The target is a YbjP/YqhG family protein from Mesorhizobium, possibly a single domain of it, and the binder is a helical minibinder of 79 residues.

Target sequence: MKTLSGPLLALAALLSQPAWAGPAADAVGYFYAEGIGMEADESSRDRFTGPARAYLDASDRAFDEREEICLDFGLAVDGQDFDPTEIASTLELDEAANDGAAIVVARFTNFGQPREIEWTLVEENGAWKVADIANEAAGWRVSQFVCE

Starting binder sequence: MLTEEEERIYREFKLFVEYIRKRVSGYLVRLAERAEEVLEGLEEAESEEERRYYMRKIKRLHRAFRRRFGPEIEELALR

Computed backbone of the complex, before any changes:
């Protein structure tokens, strides 16, 4: 009876471990997978609350009523364009949640450029909703944006 | 009826929106989709009042897009 090498089996098991993301991280992960760019779409507005929702609503009104562009880049990727395969293969989500509030940090590369996006979420009616988004290294935070 | 300048603005903006759609840009595609609704509104307008309404929106959006994405629009206009 031959036995397989224990180190090889252990290494294979470590390489096959599932990626873990909490419920707040899952809400953020949407915007890096099937929901890339959806922060701009009204159909996803119920995923937002607080200052992030207020800004996105104001941005929609600016476009529709005044023909003005407030938000001109994707918040999740910090860019106007993206490589979904590169993002999917490099994405790491770190969640810190406490009593219905959470910070999720998304780290990835897009077109070879490293990105670190901080997501602030709150739990409302059993769903985690995005209240703020920031790229501190780039110097922006949605709660500080102004759109008239 | 559109003036010659209005026809030029309409054509430039339409070409830019088509350019964005062919390049498949994440967030920009969303803006292009919303702009297409306005372009369709002008193309489907049945009255001079509707035509004026949509042409005003197109003039403003053209200016806003030029400010944000000017090099691309200027290149198309020179063709």

The site on the target combines hydrophobic residues (Ala40, Phe63, Ile69, Leu71, Phe73, Phe82) with many acidic ones (Asp41, Asp60, Asp64, Glu67, Asp72, Asp81). The binder meets it with its second and third helices. All structures and outcomes here are computed, and none has been confirmed by experiment. Each variant carries mutations in the binder and is compared with the baseline, the best design up to that point.

Swapping in tryptophan in place of Arg34 and lysine in place of Arg68 is predicted to leave a much weaker binder. Originally Arg34 forms salt bridges with target Asp60 and Asp64, and Arg68 forms one with target Asp72. The variant cannot be placed reliably on the target. Lysine keeps its charge, so the neutral tryptophan is the likelier cause.

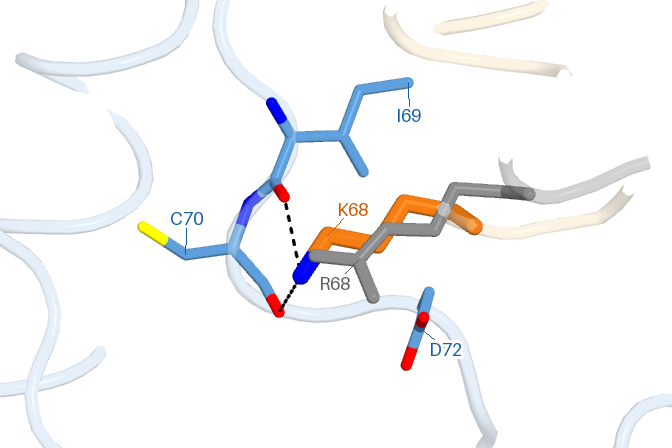
Lysine in place of Arg68 near target Ile69 and Asp72, with the old side chain gray, the new one orange and target residues blue. Here and below, any dashes link polar atoms that lie close in one sampled model; the discussion ignores those that don't recur across predictions.

Glycine in place of Ser25, with glutamine in place of Phe69, sharply lowers predicted affinity. Both positions only graze target Gln80 before and after, and the glycine also brushes Phe82, so the contacts do not explain the loss. A more flexible loop or a less stable binder core may be responsible.

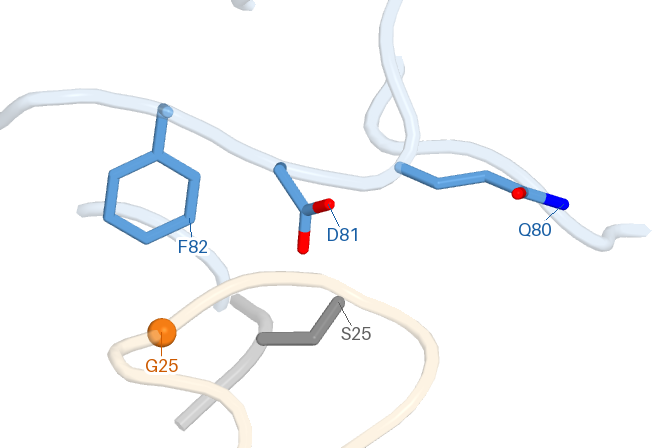
Glycine in place of Ser25, with target Gln80, Asp81 and Phe82.

Leucine in place of Lys57 and glutamine in place of Arg60 are likely to be highly detrimental to binding. Both original residues form salt bridges with target Glu67, and Lys57 also hydrogen-bonds to the backbone of target Asp64. No credible complex emerges, plausibly because the glutamate loses both positive partners.

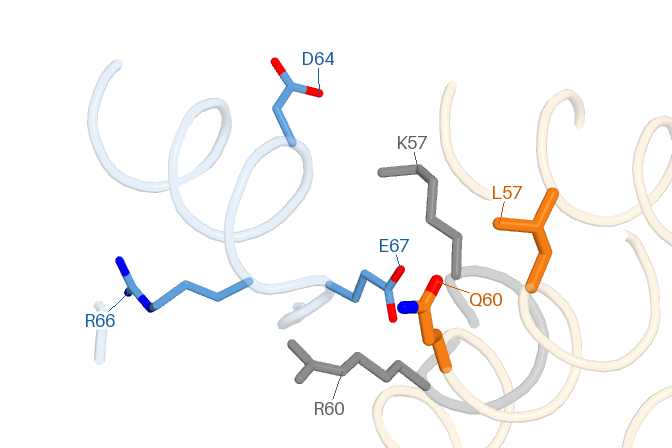
Leucine in place of Lys57 and glutamine in place of Arg60, near target Asp64 and Glu67.

With arginine in place of Lys57 and tyrosine in place of Leu61, the binder is expected to be far weaker. Its position on the target becomes uncertain even though the charge is conserved. Leu61 lies against target Phe63 and Glu67, where tyrosine may be too large, or arginine may fail to reproduce the lysine's geometry.

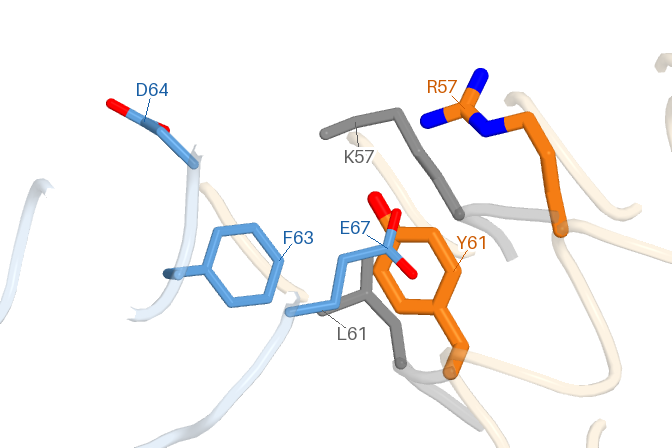
Arginine in place of Lys57 and tyrosine in place of Leu61, near target Phe63, Asp64 and Glu67.

Glutamate in place of Arg30, threonine in place of Lys57 and tryptophan in place of Phe65 greatly reduce modelled affinity. No dependable binding mode remains, and each mutation is suspect. The first puts negative charge beside target Ala40 on an acidic surface, the second removes a salt bridge, and the third may crowd target Ile69.

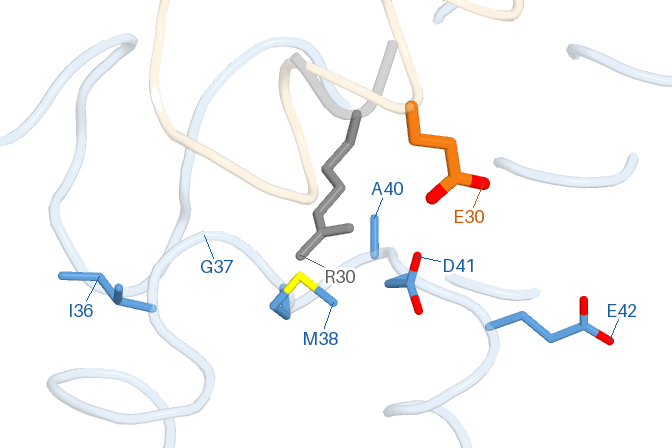
Glutamate in place of Arg30, with target Ala40, Asp41 and their neighbours.

Arginine in place of Tyr27, tyrosine in place of Arg30 and lysine in place of Leu61 are predicted to harm binding severely. Tyr27 normally nestles against target Ala40 and the stretch from Leu71 to Gly74, while Leu61 touches target Phe63. Placing charges in these largely hydrophobic surroundings may be why the variant finds no convincing fit.

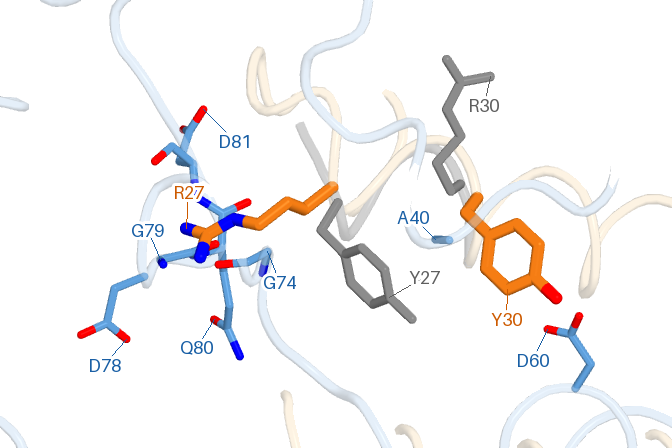
Arginine in place of Tyr27 and tyrosine in place of Arg30, overlaid on the earlier complex near target Ala40, Gly74 and Gln80.

Swapping in valine in place of Tyr27, alanine in place of Leu28 and tyrosine in place of Arg30 is predicted to give a much stronger binder. Valine touches the same target residues as the old tyrosine, though it loses the hydrogen bond to the Leu71 backbone. Ala28 trades side-chain contact with target Gln80 for a backbone hydrogen bond. Tyr30 spreads across target Gly37, Met38, Ala40 and Asp41, where arginine reached only Ala40. Smaller side chains may let the helix settle while the ring covers more surface, but their shares cannot be separated. All three mutations enter the baseline.

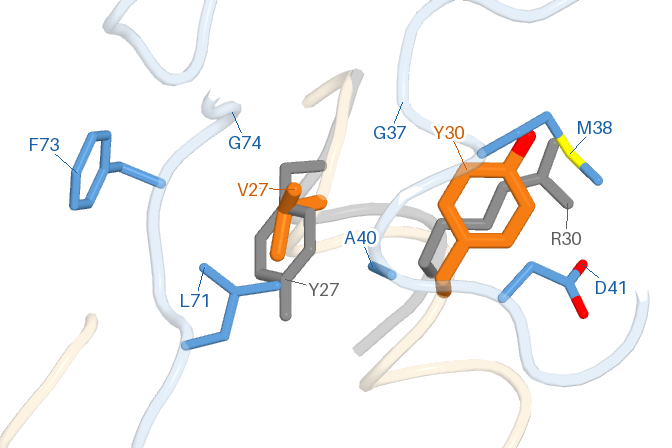
Valine in place of Tyr27 and tyrosine in place of Arg30, with target Met38, Ala40, Asp41, Leu71 and Phe73.

Against this baseline, threonine in place of Ala28, phenylalanine in place of Arg34 and tyrosine in place of Lys57 lower computed affinity steeply. The complex is no longer well defined. Neutral rings cannot make the salt bridges to target Asp60, Asp64 and Glu67, and threonine might also disturb the approach to target Gln80.

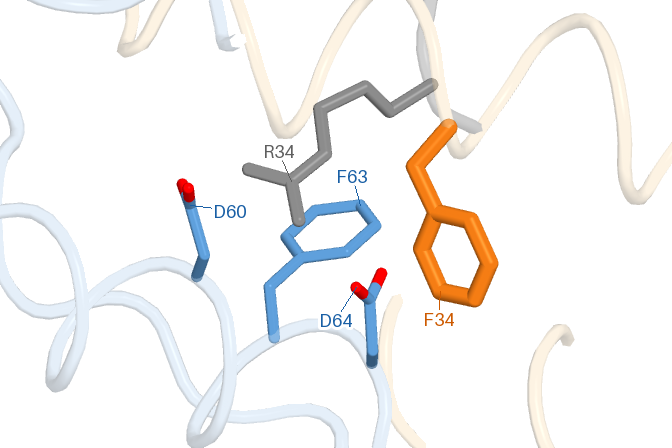
Phenylalanine in place of Arg34, overlaid on the earlier complex near target Asp60, Phe63 and Asp64.

Glutamate in place of Leu31, together with tyrosine in place of Phe65, is likely to be very damaging to binding. Both original residues rest on target Phe63, and Phe65 also meets target Ile69. The variant has no trustworthy placement, perhaps because a carboxylate and a hydroxyl are costly to bury on this nonpolar patch.

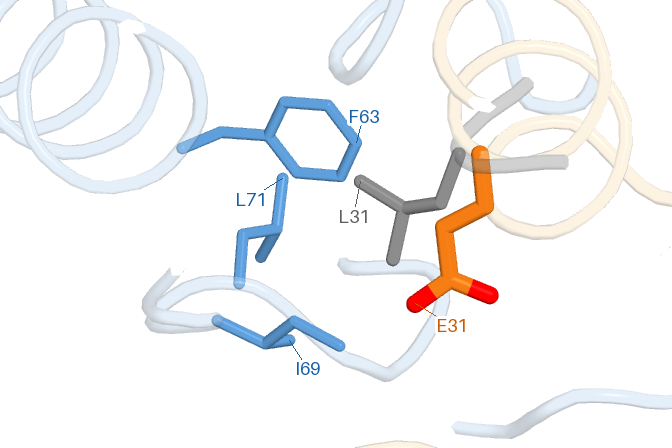
Glutamate in place of Leu31, overlaid on the earlier complex near target Phe63, Ile69 and Leu71.

Introducing glutamate in place of Ala35 and tyrosine in place of Arg60 should leave a far weaker binder, by prediction. Docking again becomes unreliable. The binder gives up a salt bridge to target Glu67 and acquires an acid where alanine skimmed target Phe63, and either could account for the loss.

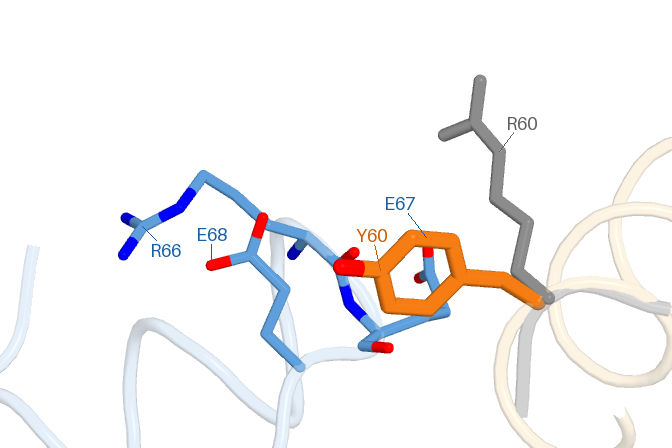
Tyrosine in place of Arg60, overlaid on the earlier complex near target Arg66, Glu67 and Glu68.

Isoleucine in place of both Val27 and Ala35 markedly lowers predicted affinity. Ile27 keeps the valine's partners, and Ile35 makes fuller contact with target Phe63. Elsewhere, however, Ala28 loses its hydrogen bond to target Gln80, Arg34 loosens against target Asp60, and Phe65 leaves target Phe63. The added bulk may wedge the surfaces apart.

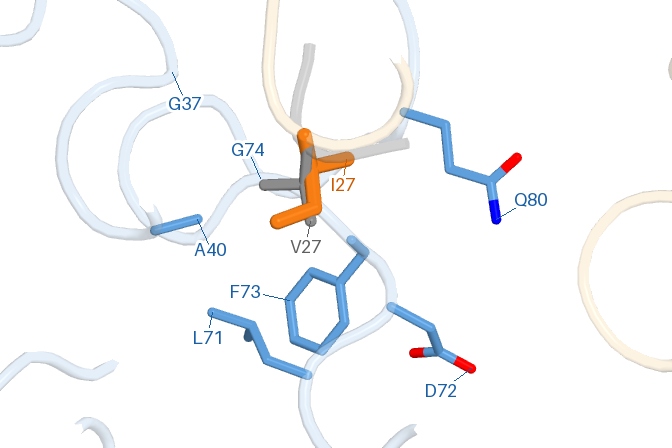
Isoleucine in place of Val27, with target Ala40, Leu71, Phe73 and Gly74.

Glutamine in place of Ser25 and lysine in place of Arg68 are likely to benefit binding. Serine merely lay against target Phe82, whereas the longer glutamine also hydrogen-bonds to its backbone and to target Asp81. Lys68 keeps the contacts with target Ile69 and Asp72, salt bridge included, and adds a backbone hydrogen bond to target Gln80, which Phe69 now touches too. These gains seem to outweigh the loss of Ala28's hydrogen bond and some contact at Val27 and Arg34. Both mutations are carried forward, and the tolerance of lysine here adds to the suspicion that tryptophan spoiled the first variant.

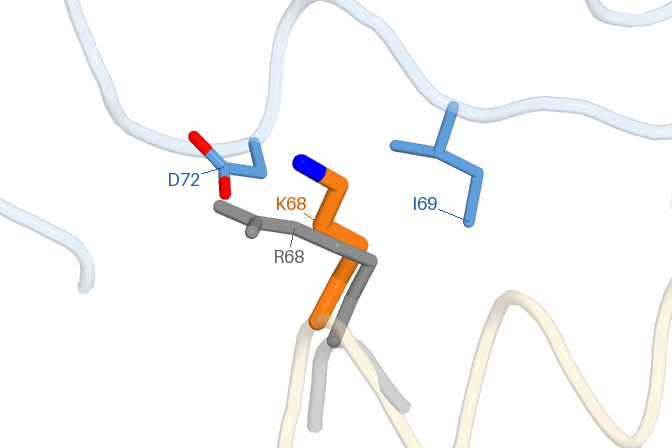
Lysine in place of Arg68, with target Ile69 and Asp72.

Swapping in lysine in place of both Glu37 and Glu72 yields a binder predicted to be stronger. Neither glutamate held a lasting contact, nor does Lys37, but Lys72 reaches target Gln80 and Asp81. Val27 also regains target Leu71, and Arg34 closes up against target Asp60. Reversing two negative charges probably suits the acidic site, even from a distance. The baseline takes on both lysines.

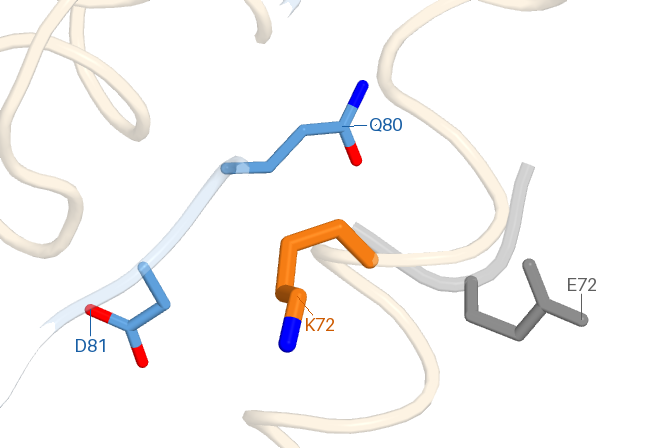
Lysine in place of Glu72 near target Gln80 and Asp81, with the old binder overlaid on the new complex.

Proline in place of Glu4, histidine in place of Arg23 and serine in place of Ala64 keep predicted affinity near baseline. The first two positions lie off the interface. Ser64 retains contact with target Ile69 and hydrogen-bonds to the backbone of target Glu67, but Val27 shifts from target Leu71 to Asp72, and Arg34 nears the like-charged target Arg45. These effects may cancel, and the baseline stands.

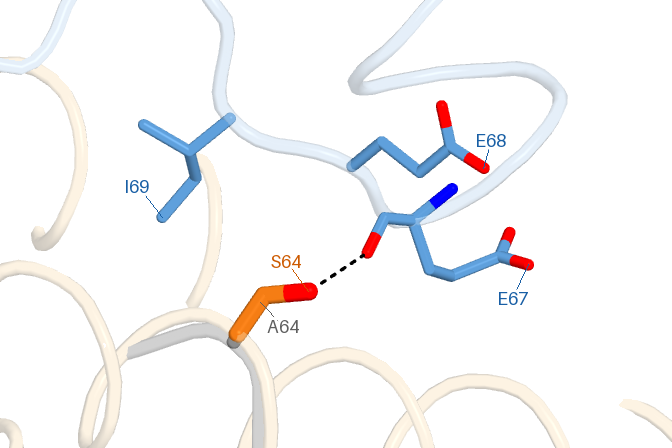
Serine in place of Ala64, with target Glu67, Glu68 and Ile69.

Histidine in place of Arg34, with tyrosine in place of both Arg60 and Leu61, is likely to be strongly detrimental to binding. No clear arrangement on the target survives. Histidine is short and mostly neutral, so the salt bridges to target Asp60 and Asp64 presumably go along with that from Arg60 to target Glu67. Tyr61 may also crowd target Phe63.

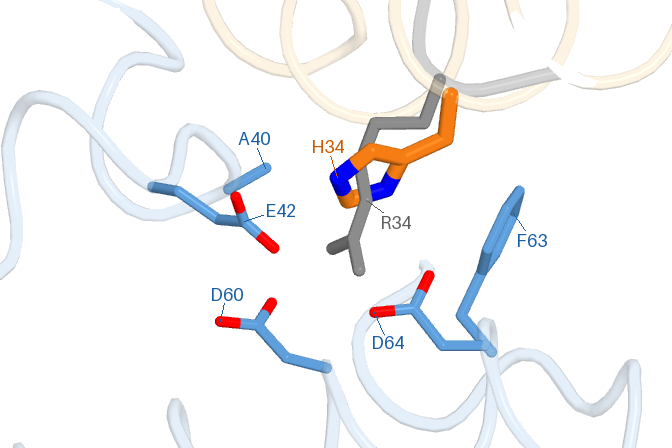
Histidine in place of Arg34, overlaid on the earlier complex near target Asp60, Phe63 and Asp64.

Serine in place of Ala64 and alanine in place of Leu78 are expected to leave an equally good binder. Position 78 stays clear of the target, and serine again bonds to the backbone of target Glu67. That bond may only repay the cost of removing water from the hydroxyl. Neither mutation is kept.

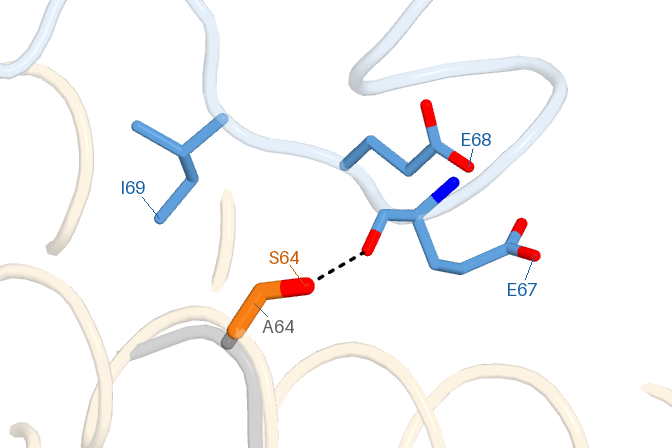
Serine in place of Ala64, beside target Glu67 and Ile69.

Alanine in place of Tyr19 and leucine in place of Arg79 hold modelled affinity at about the baseline level. Neither position engages the target consistently before or after. Val27 picks up contact with target Gly37 and Gly74, to no evident advantage, and the variant is set aside.

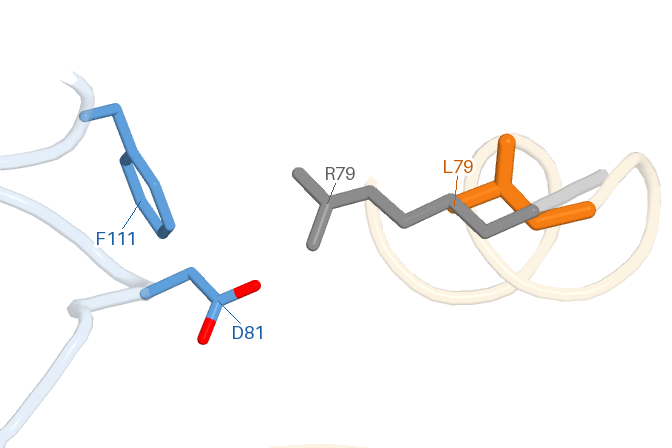
Leucine in place of Arg79, with target Asp81 and Phe111.

Histidine in place of Arg23 and leucine in place of Glu36 are likely to be neutral for binding. Both remain away from the target. Lys72 gains a salt bridge with target Asp81, perhaps offset as Val27 slips off target Leu71 and Arg34 approaches target Arg45. The baseline is unchanged.

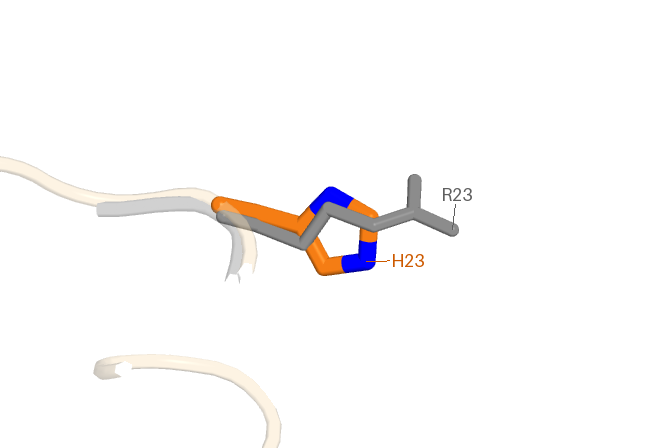
Histidine in place of Arg23, with no target residue near enough to be drawn.

The best design overall is the one reached with the two lysines at positions 37 and 72. It differs from the start at Gln25, Val27, Ala28, Tyr30, Lys37, Lys68 and Lys72, has a confidently modelled interface, and is predicted to bind far more strongly.

Final binder sequence: MLTEEEERIYREFKLFVEYIRKRVQGVAVYLAERAEKVLEGLEEAESEEERRYYMRKIKRLHRAFRRKFGPKIEELALR

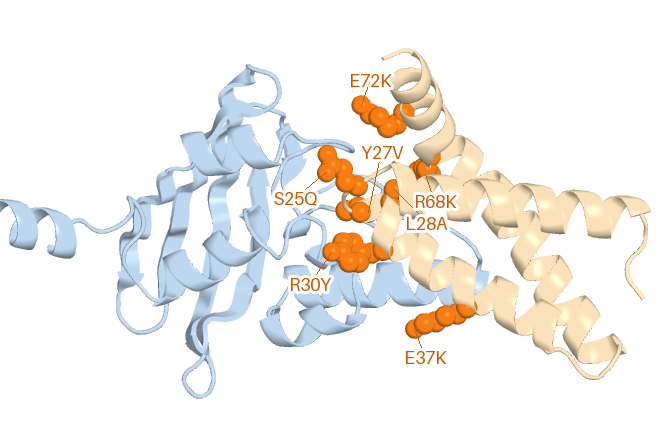
The whole final complex, with the target pale blue, the binder pale orange and side chains that differ from the start as orange spheres.

The predictions favor a binder with a snug hydrophobic centre and a positive rim, although mutations were always made in groups and individual roles are inferred. At the centre, compact Val27 fits target Ala40, Leu71 and Phe73, with small Ala28 next to it and the ring of Tyr30 over target Gly37 to Asp41. Leu31, Leu61 and Phe65 cover target Phe63, while Phe65 and a small residue at position 64 meet target Ile69.

On the rim, the favored pairings are Arg34 with target Asp60 and Asp64, Lys57 and Arg60 with target Glu67, and Lys68 with target Asp72. Gln25, Phe69 and Lys72 extend the interface over target Gln80 to Phe82, with the glutamine supplying hydrogen bonds. The predictions argue against giving up the salt bridges at binder positions 34, 57 and 60, adding acids that face the site, and putting charge or extra bulk into the hydrophobic centre.